# Minibinder design review: PTS glucose transporter subunit IIA

Target, from an unclassified Spiroplasma: MFSFGNFFKKKQIEILSPVDGEAINITDVDDEVFNEKMLGDGVALIPAANEFYAPFAGTITSIFPTNHAYGIQHRTKVECLLHIGLDTVNLKGRGFEPKVKQGQKVKANELLAVVNWSEIAGEIKSNQSPLIFLPDSLKGKKITNIKLGAVKAGEVIAIIQ

Starting binder, 63 residues: MKEKYKIYYMFPNQPGPLKIEGITSIEEARKVVKDIRREYKNLKFIILLKEQSNGKWVQVPDV

Computed backbone of the complex, before any changes:
Amino acid sequence: MFSFGNFFKKKQIEILSPVDGEAINITDVDDEVFNEKMLGDGVALIPAANEFYAPFAGTITSIFPTNHAYGIQHRTKVECLLHIGLDTVNLKGRGFEPKVKQGQKVKANELLAVVNWSEIAGEIKSNQSPLIFLPDSLKGKKITNIKLGAVKAGEVIAIIQ
Amino acid sequence: MKEKYKIYYMFPNQPGPLKIEGITSIEEARKVVKDIRREYKNLKFIILLKEQSNGKWVQVPDV
Repeated sequence: MFSFGNFFKKKQIEILSPVDGEAINITDVDDEVFNEKMLGDGVALIPAANEFYAPFAGTITSIFPTNHAYGIQHRTKVECLLHIGLDTVNLKGRGFEPKVKQGQKVKANELLAVVNWSEIAGEIKSNQSPLIFLPDSLKGKKITNIKLGAVKAGEVIAIIQ
Repeated sequence: MKEKYKIYYMFPNQPGPLKIEGITSIEEARKVVKDIRREYKNLKFIILLKEQSNGKWVQVPDV
């Protein structure tokens, strides 16, 4: 006897919060390239901690030379950009300690970077950190079930399906 | 009012955009876009934005 649950199972990608803090709508980010979804749909985190973790298991496809932004690709080829803070490229890498390398495979919730917020807080536009899903990589999938408000790193904050 | 423009551009293998601000004429803004396109043949995108009187930024077409 088969279960109805098994018949209707959908394959989903669980998106984990990369950081302890607060999840906010991408449209509330204080930068129009993000809040107008010019780079794609997503969610943003206001961090309460220094450690950023992988939002899903995958491969590090790219790291910005100034270490403030990370491309991560899931095995389904869905790809995200984790952009730590706003205008943080202008720090030229100061305050950012990458813990991964381009091409590295990572587990969900694996440490990606440590950011010294206390060192750089007076020099950045905001610590709002967009997590963007590249539209070309979604192939008809959508980000859904977005959880806003207080979150811990590793907590499911969205589903791609 | 003083015109304000900014440019976002992004490379295909780079996980985020670069931004150029502080441009106050459409002529200079278009020249900067043209110079970027000439120097870099394979951009993921380039967008020119103009600040409106209400403080919002709107894409300048045909850039």

The site on this IIA subunit has a largely nonpolar surface, including target Val33, Leu39, Phe64 and Ala69, bordered by the acidic Asp31, Glu32 and Asp87. The binder meets it with several strands and a loop containing residues 14 to 17.

All structures and binding changes here come from a model's assessment of predicted complexes, not from measurement. Each trial mutates the baseline, the best binder so far.

## Trial 1

Ile7Val + Trp57Phe + Gln59Glu scores far below the starting design. Of these strand residues, only Trp57 has a steady partner beforehand, target Glu32. The variant cannot be placed reliably; a smaller ring and added negative charge facing an acidic target may both contribute.

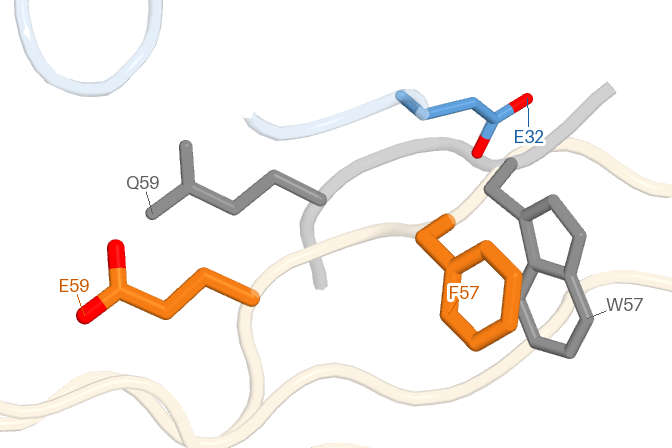
Trp57Phe and Gln59Glu near target Glu32, with old side chains gray, new ones orange and target residues blue. Here and below, any dashes link polar atoms that lie close in one sampled model; the text follows the consensus of the predictions, so the two can differ.

## Trial 2

With Gly16Phe + Leu18Trp, predicted binding is greatly reduced. Binder Gly16 grazes target Phe64, Leu81 and His83, and binder Leu18 rests against that same phenylalanine. Two large aromatics plausibly crowd this area, and the model finds no convincing arrangement.

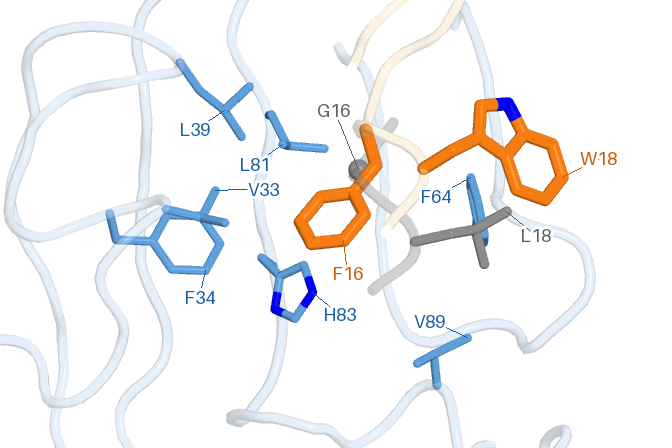
Gly16Phe and Leu18Trp among target residues including Phe64, Leu81 and His83.

## Trial 3

The calculation strongly disfavors Pro15Val + Pro17Met. Binder Pro15 nestles against target Ser62, Ile63, Phe64, Ala69 and Tyr70, while binder Pro17 covers target Val33 and Leu39. Replacing both rings probably reshapes and loosens the loop, leaving the complex uncertain.

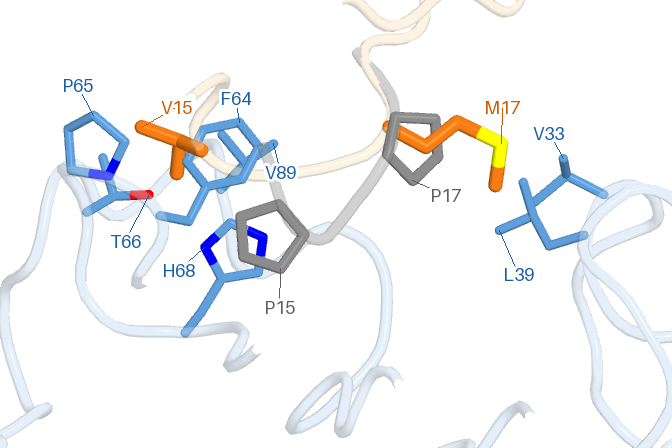
Pro15Val and Pro17Met overlaid on the baseline pose, near target Val33, Leu39 and Phe64.

## Trial 4

Tyr8Asn + Gln14Ile + Leu49Glu is much less likely to bind, by the model. In the baseline, Tyr8 hydrogen-bonds to target Asp31 and lies against target Val33, Gln14 meets target Phe64, and Leu49 brushes target Glu32 and Met38. No dependable complex emerges. The lost ring and a carboxylate beside target Glu32 are both suspects.

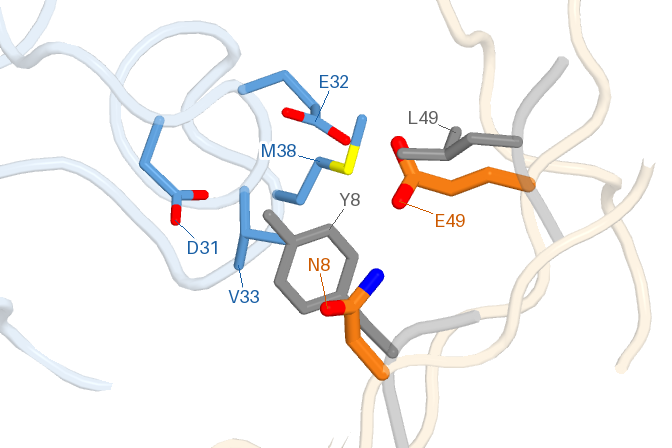
Leu49Glu and Tyr8Asn with target Asp31, Glu32, Val33 and Met38.

## Trial 5

With Pro12Lys + Leu48Val + Pro61Tyr, predicted binding is improved, and all three enter the baseline. Positions 12 and 61 lie in loops and 48 in the third strand. None touches the target steadily before or after, so the contacts do not explain the gain.

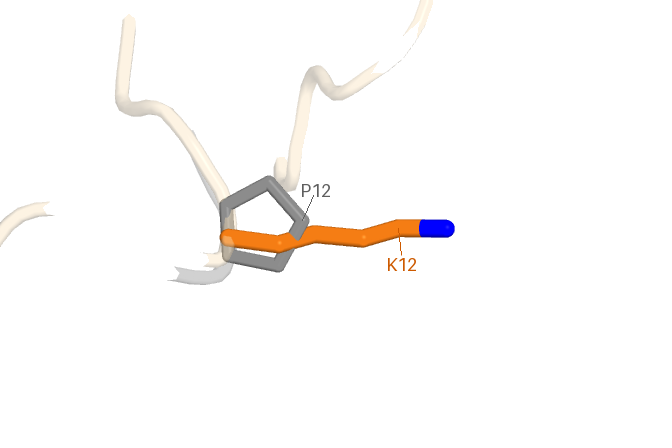
Pro12Lys, with no target residue close enough to draw.

## Trial 6

Pro15Leu sends computed binding sharply down. Without the proline seated against target Ser62 to Phe64, Ala69 and Tyr70, the binder has no clear placement. This single change suggests a snug site that suits a compact ring better than a longer, branched chain.

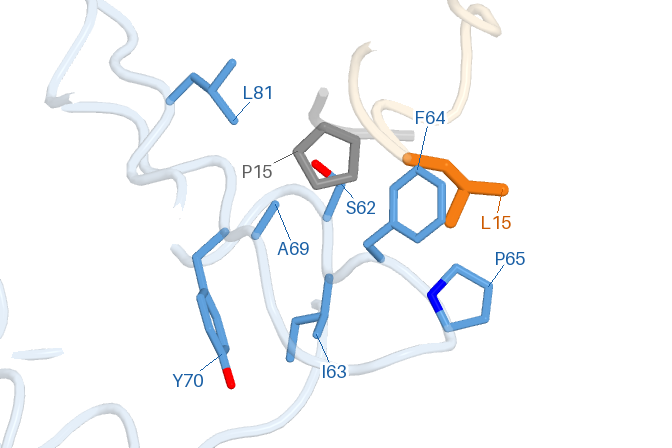
Pro15Leu overlaid on the baseline pose, near target Ser62, Phe64 and Tyr70.

## Trial 7

Tyr8Ile + Met10Lys + Gln14Lys scores far below the baseline. It removes the hydroxyl that bonds to target Asp31 and puts charges where binder Met10 skims target Leu39 and binder Gln14 meets target Phe64. Lysine may suit those nonpolar neighbors poorly, but the resulting geometry is unresolved.

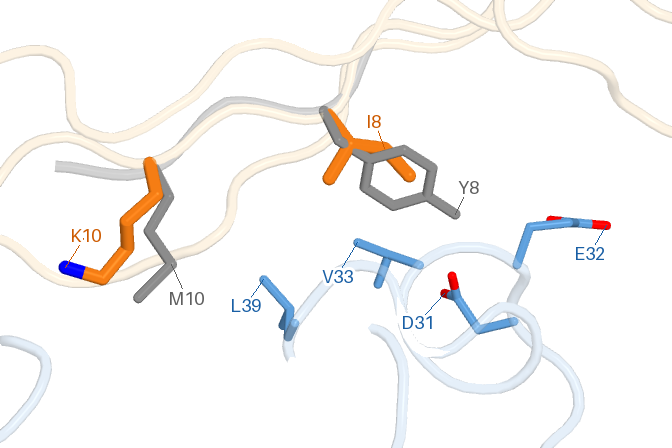
Tyr8Ile and Met10Lys overlaid on the baseline pose, near target Asp31, Val33 and Leu39.

## Trial 8

Pro15Ser greatly reduces predicted binding. The proline's fit around target Phe64, Ala69 and Tyr70 gives way to an ill-defined complex. Small size is evidently not enough: serine is polar and more flexible, and probably replaces little of the ring's packing.

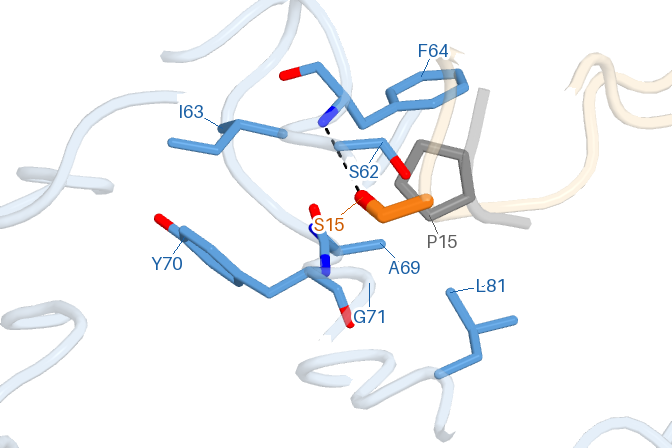
Pro15Ser with target Ser62, Phe64, Ala69 and Tyr70.

## Trial 9

Tyr8Pro + Gly16Lys + Pro17Tyr is heavily disfavored by the calculation. Proline cannot make the tyrosine's hydrogen bond to target Asp31 and may distort the first strand. The loop also gains bulk where it approaches target Leu39, Leu81 and His83. No trustworthy placement results, and the effects cannot be separated.

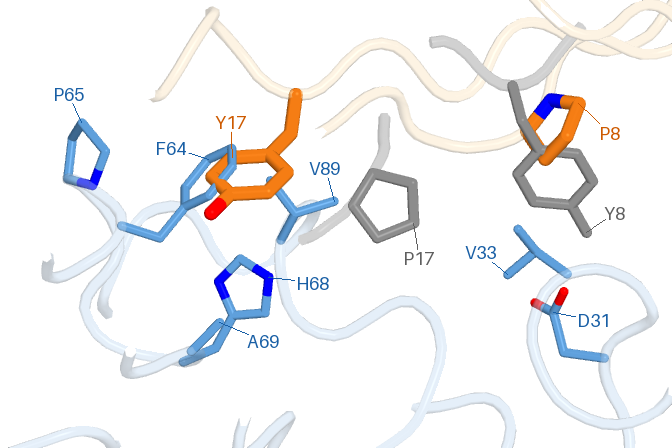
Pro17Tyr and Tyr8Pro overlaid on the baseline pose, near target Asp31, Val33 and Phe64.

## Trial 10

Phe45Ile scores above the baseline and is carried forward. In the third strand, the phenylalanine presses against target Leu39, whereas isoleucine only just reaches it and binder Met10 takes up the packing. The smaller side chain may let the methionine settle more comfortably onto the leucine.

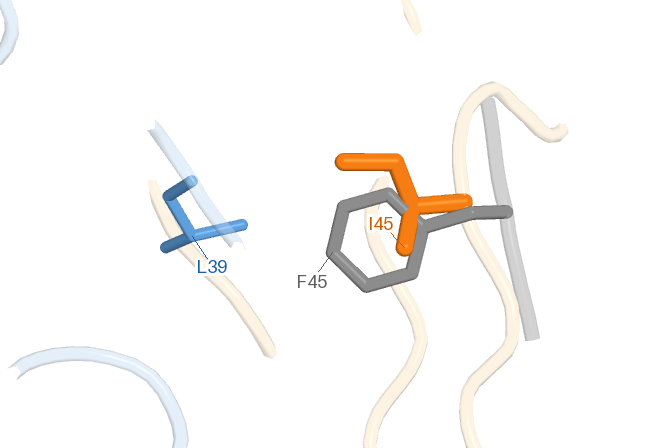
Phe45Ile beside target Leu39.

## Trial 11

Computed binding falls steeply with Gly16Met + Leu49Glu. Binder Leu49, now lying against target Met38, becomes charged, while a long side chain enters the loop near target Leu81 and His83. Either could account for the model's failure to settle on a complex.

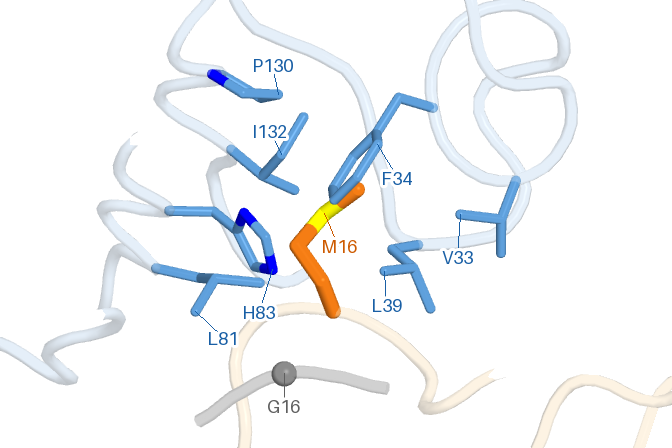
Gly16Met overlaid on the baseline pose, near target Phe34, Leu81 and His83.

## Trial 12

Tyr8Phe + Leu18Ala + Ile45Glu is far less likely to bind, by the model. It deletes the hydroxyl serving target Asp31, shortens the side chain covering target Phe64 and sets a charge near target Leu39. The binder's position becomes uncertain, and no one mutation can be blamed.

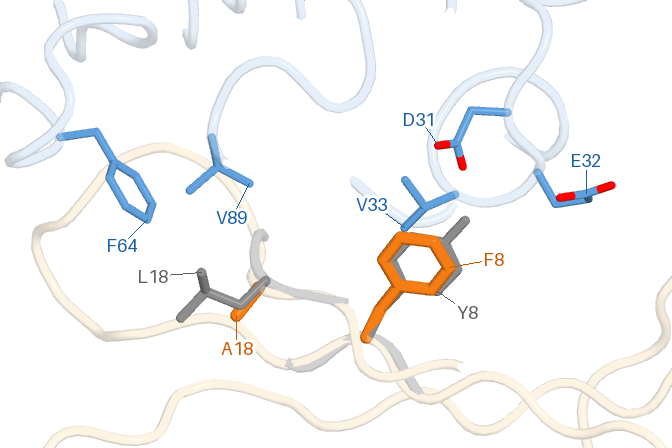
Tyr8Phe and Leu18Ala overlaid on the baseline pose, near target Asp31, Val33 and Phe64.

## Trial 13

Gln14Glu scores far below the baseline. The glutamine lies against target Phe64 and Pro65; glutamate keeps only the former, and packing on target Leu39 passes from binder Met10 to Ile45. Since the shape hardly changes, the likely cost is negative charge beside a nonpolar patch.

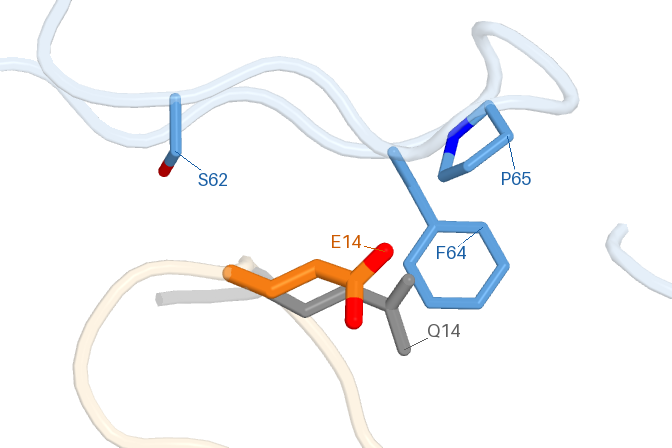
Gln14Glu with target Ser62, Phe64 and Pro65.

## Trial 14

Predicted binding is reduced by Pro15Ala. Alanine keeps target Phe64, Ala69 and Tyr70 and adds a backbone hydrogen bond to target Ser62, but gives up packing there and on target Ile63. Binder Lys19 also loses its salt bridge to target Asp31. The penalty is milder than for leucine or serine, consistent with a preference for compact, nonpolar residues.

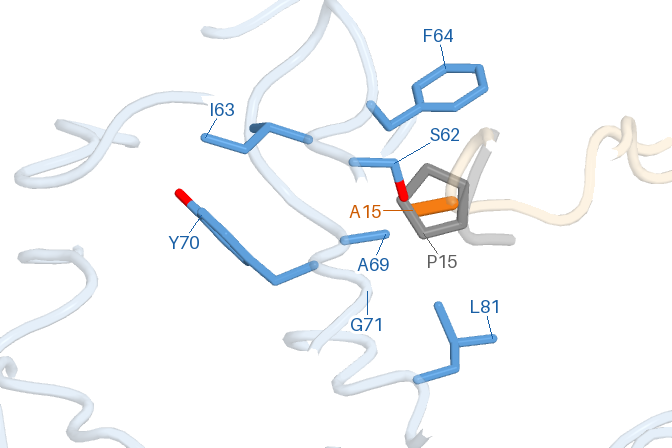
Pro15Ala with target Ser62, Ile63, Phe64, Ala69 and Tyr70.

## Trial 15

The calculation strongly disfavors Tyr9Phe + Gln14Asp + Lys19Pro. Binder Tyr9 has no steady target partner, but Lys19 forms salt bridges with target Asp31 and Asp87, which proline cannot. Aspartate also repeats the negative charge of trial 13. Both may help explain why no credible complex appears.

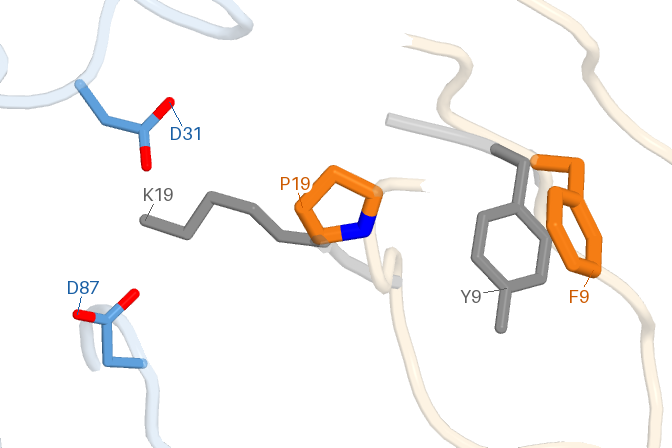
Lys19Pro and Tyr9Phe with target Asp31 and Asp87.

## Trial 16

Computed binding goes up with Lys6His + Leu43Ile, and both join the baseline. Position 6, in the first strand, trades a salt bridge with target Glu32 for a hydrogen bond and packing. Binder Tyr8 gains the same interactions with that glutamate, and binder Gln59 meets target Met38, although the bridge from binder Lys19 to target Asp87 goes. Position 43 has no steady target contact either way, so histidine is the likelier contributor, though it is not tested alone.

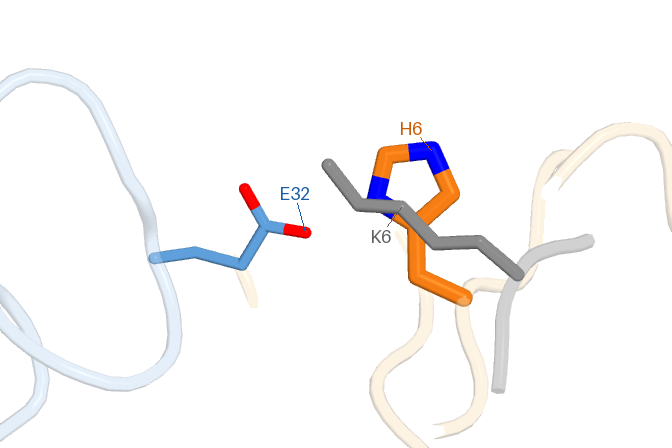
Lys6His beside target Glu32.

## Trial 17

Leu18Trp makes binding much less likely, by the model. Tryptophan extends the second strand's contact from target Phe64 to Pro65 and Val89, and the salt bridge to target Asp87 returns. However, binder His6 and Tyr8 both lose their hydrogen bonds to target Glu32. The larger ring may shift the binder, gaining contact on one side at greater cost on the other.

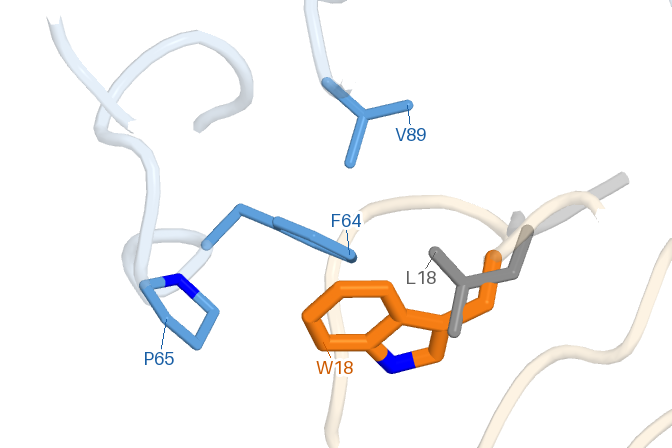
Leu18Trp with target Phe64, Pro65 and Val89.

## Trial 18

With Leu18Lys + Lys19Pro, predicted binding is greatly reduced. A charged side chain replaces the leucine on target Phe64, and the lysine paired with target Asp31 is removed. Proline may also disrupt the second strand; the model cannot position this variant with any certainty.

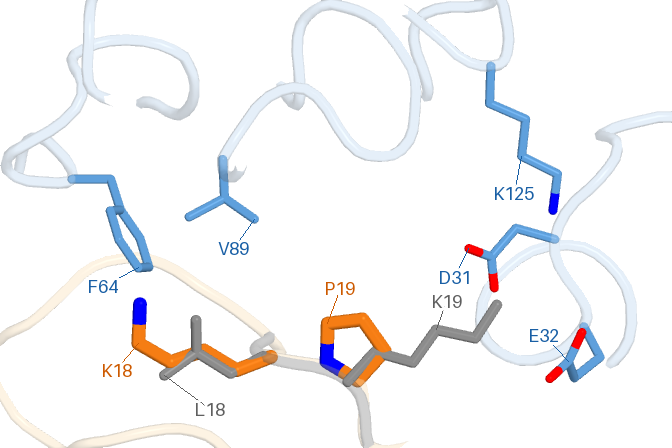
Lys19Pro and Leu18Lys overlaid on the baseline pose, near target Asp31, Phe64 and Lys125.

## Trial 19

Tyr8Asn + Leu49Arg scores far below the baseline. Binder Tyr8 spans target Asp31, Glu32 and Val33, while binder Leu49 lies against target Glu32 and Met38. Asparagine is probably too short to stand in, and arginine may pack poorly despite the nearby acid. No reliable interface is predicted.

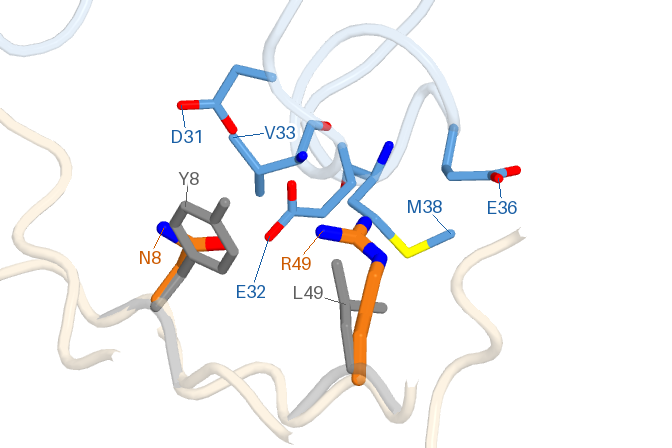
Tyr8Asn and Leu49Arg overlaid on the baseline pose, near target Asp31, Glu32 and Met38.

## The resulting design and what the target wants

The best design is that of trial 16, which scores far above the start and carries Lys6His + Pro12Lys + Leu43Ile + Phe45Ile + Leu48Val + Pro61Tyr.

Final sequence: MKEKYHIYYMFKNQPGPLKIEGITSIEEARKVVKDIRREYKNIKIIIVLKEQSNGKWVQVYDV

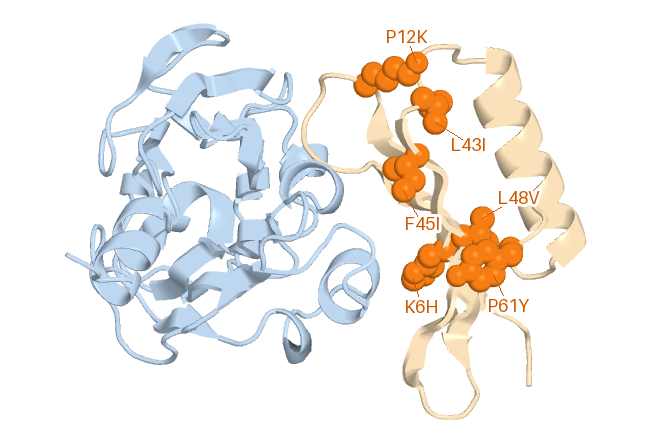
The final complex, with the target pale blue, the binder pale orange and side chains that differ from the start as orange spheres.

The predictions favor a compact, uncharged loop segment around target Phe64. Single mutations support proline at binder position 15, glutamine over glutamate at 14, and leucine over tryptophan at the adjoining strand position 18. Binder Gly16 and Pro17 seem worth keeping, though they are changed only in combinations.

Along target Asp31 and Glu32, the favored binder offers hydrogen bonds and ring packing from His6 and Tyr8, a positive charge from Lys19, and further packing from Trp57, which also makes a backbone hydrogen bond to target Glu36. Over target Leu39 and Met38, it uses medium-sized nonpolar residues, Met10 and Leu49, with isoleucine preferred to phenylalanine at 45.

The calculation disfavors variants that add bulk to the contact loop, place charges against nonpolar patches, put prolines in the contacting strands or replace binder Tyr8. Extra contact is not in itself a predicted gain, particularly when the hydrogen bonds to target Glu32 are lost along the way.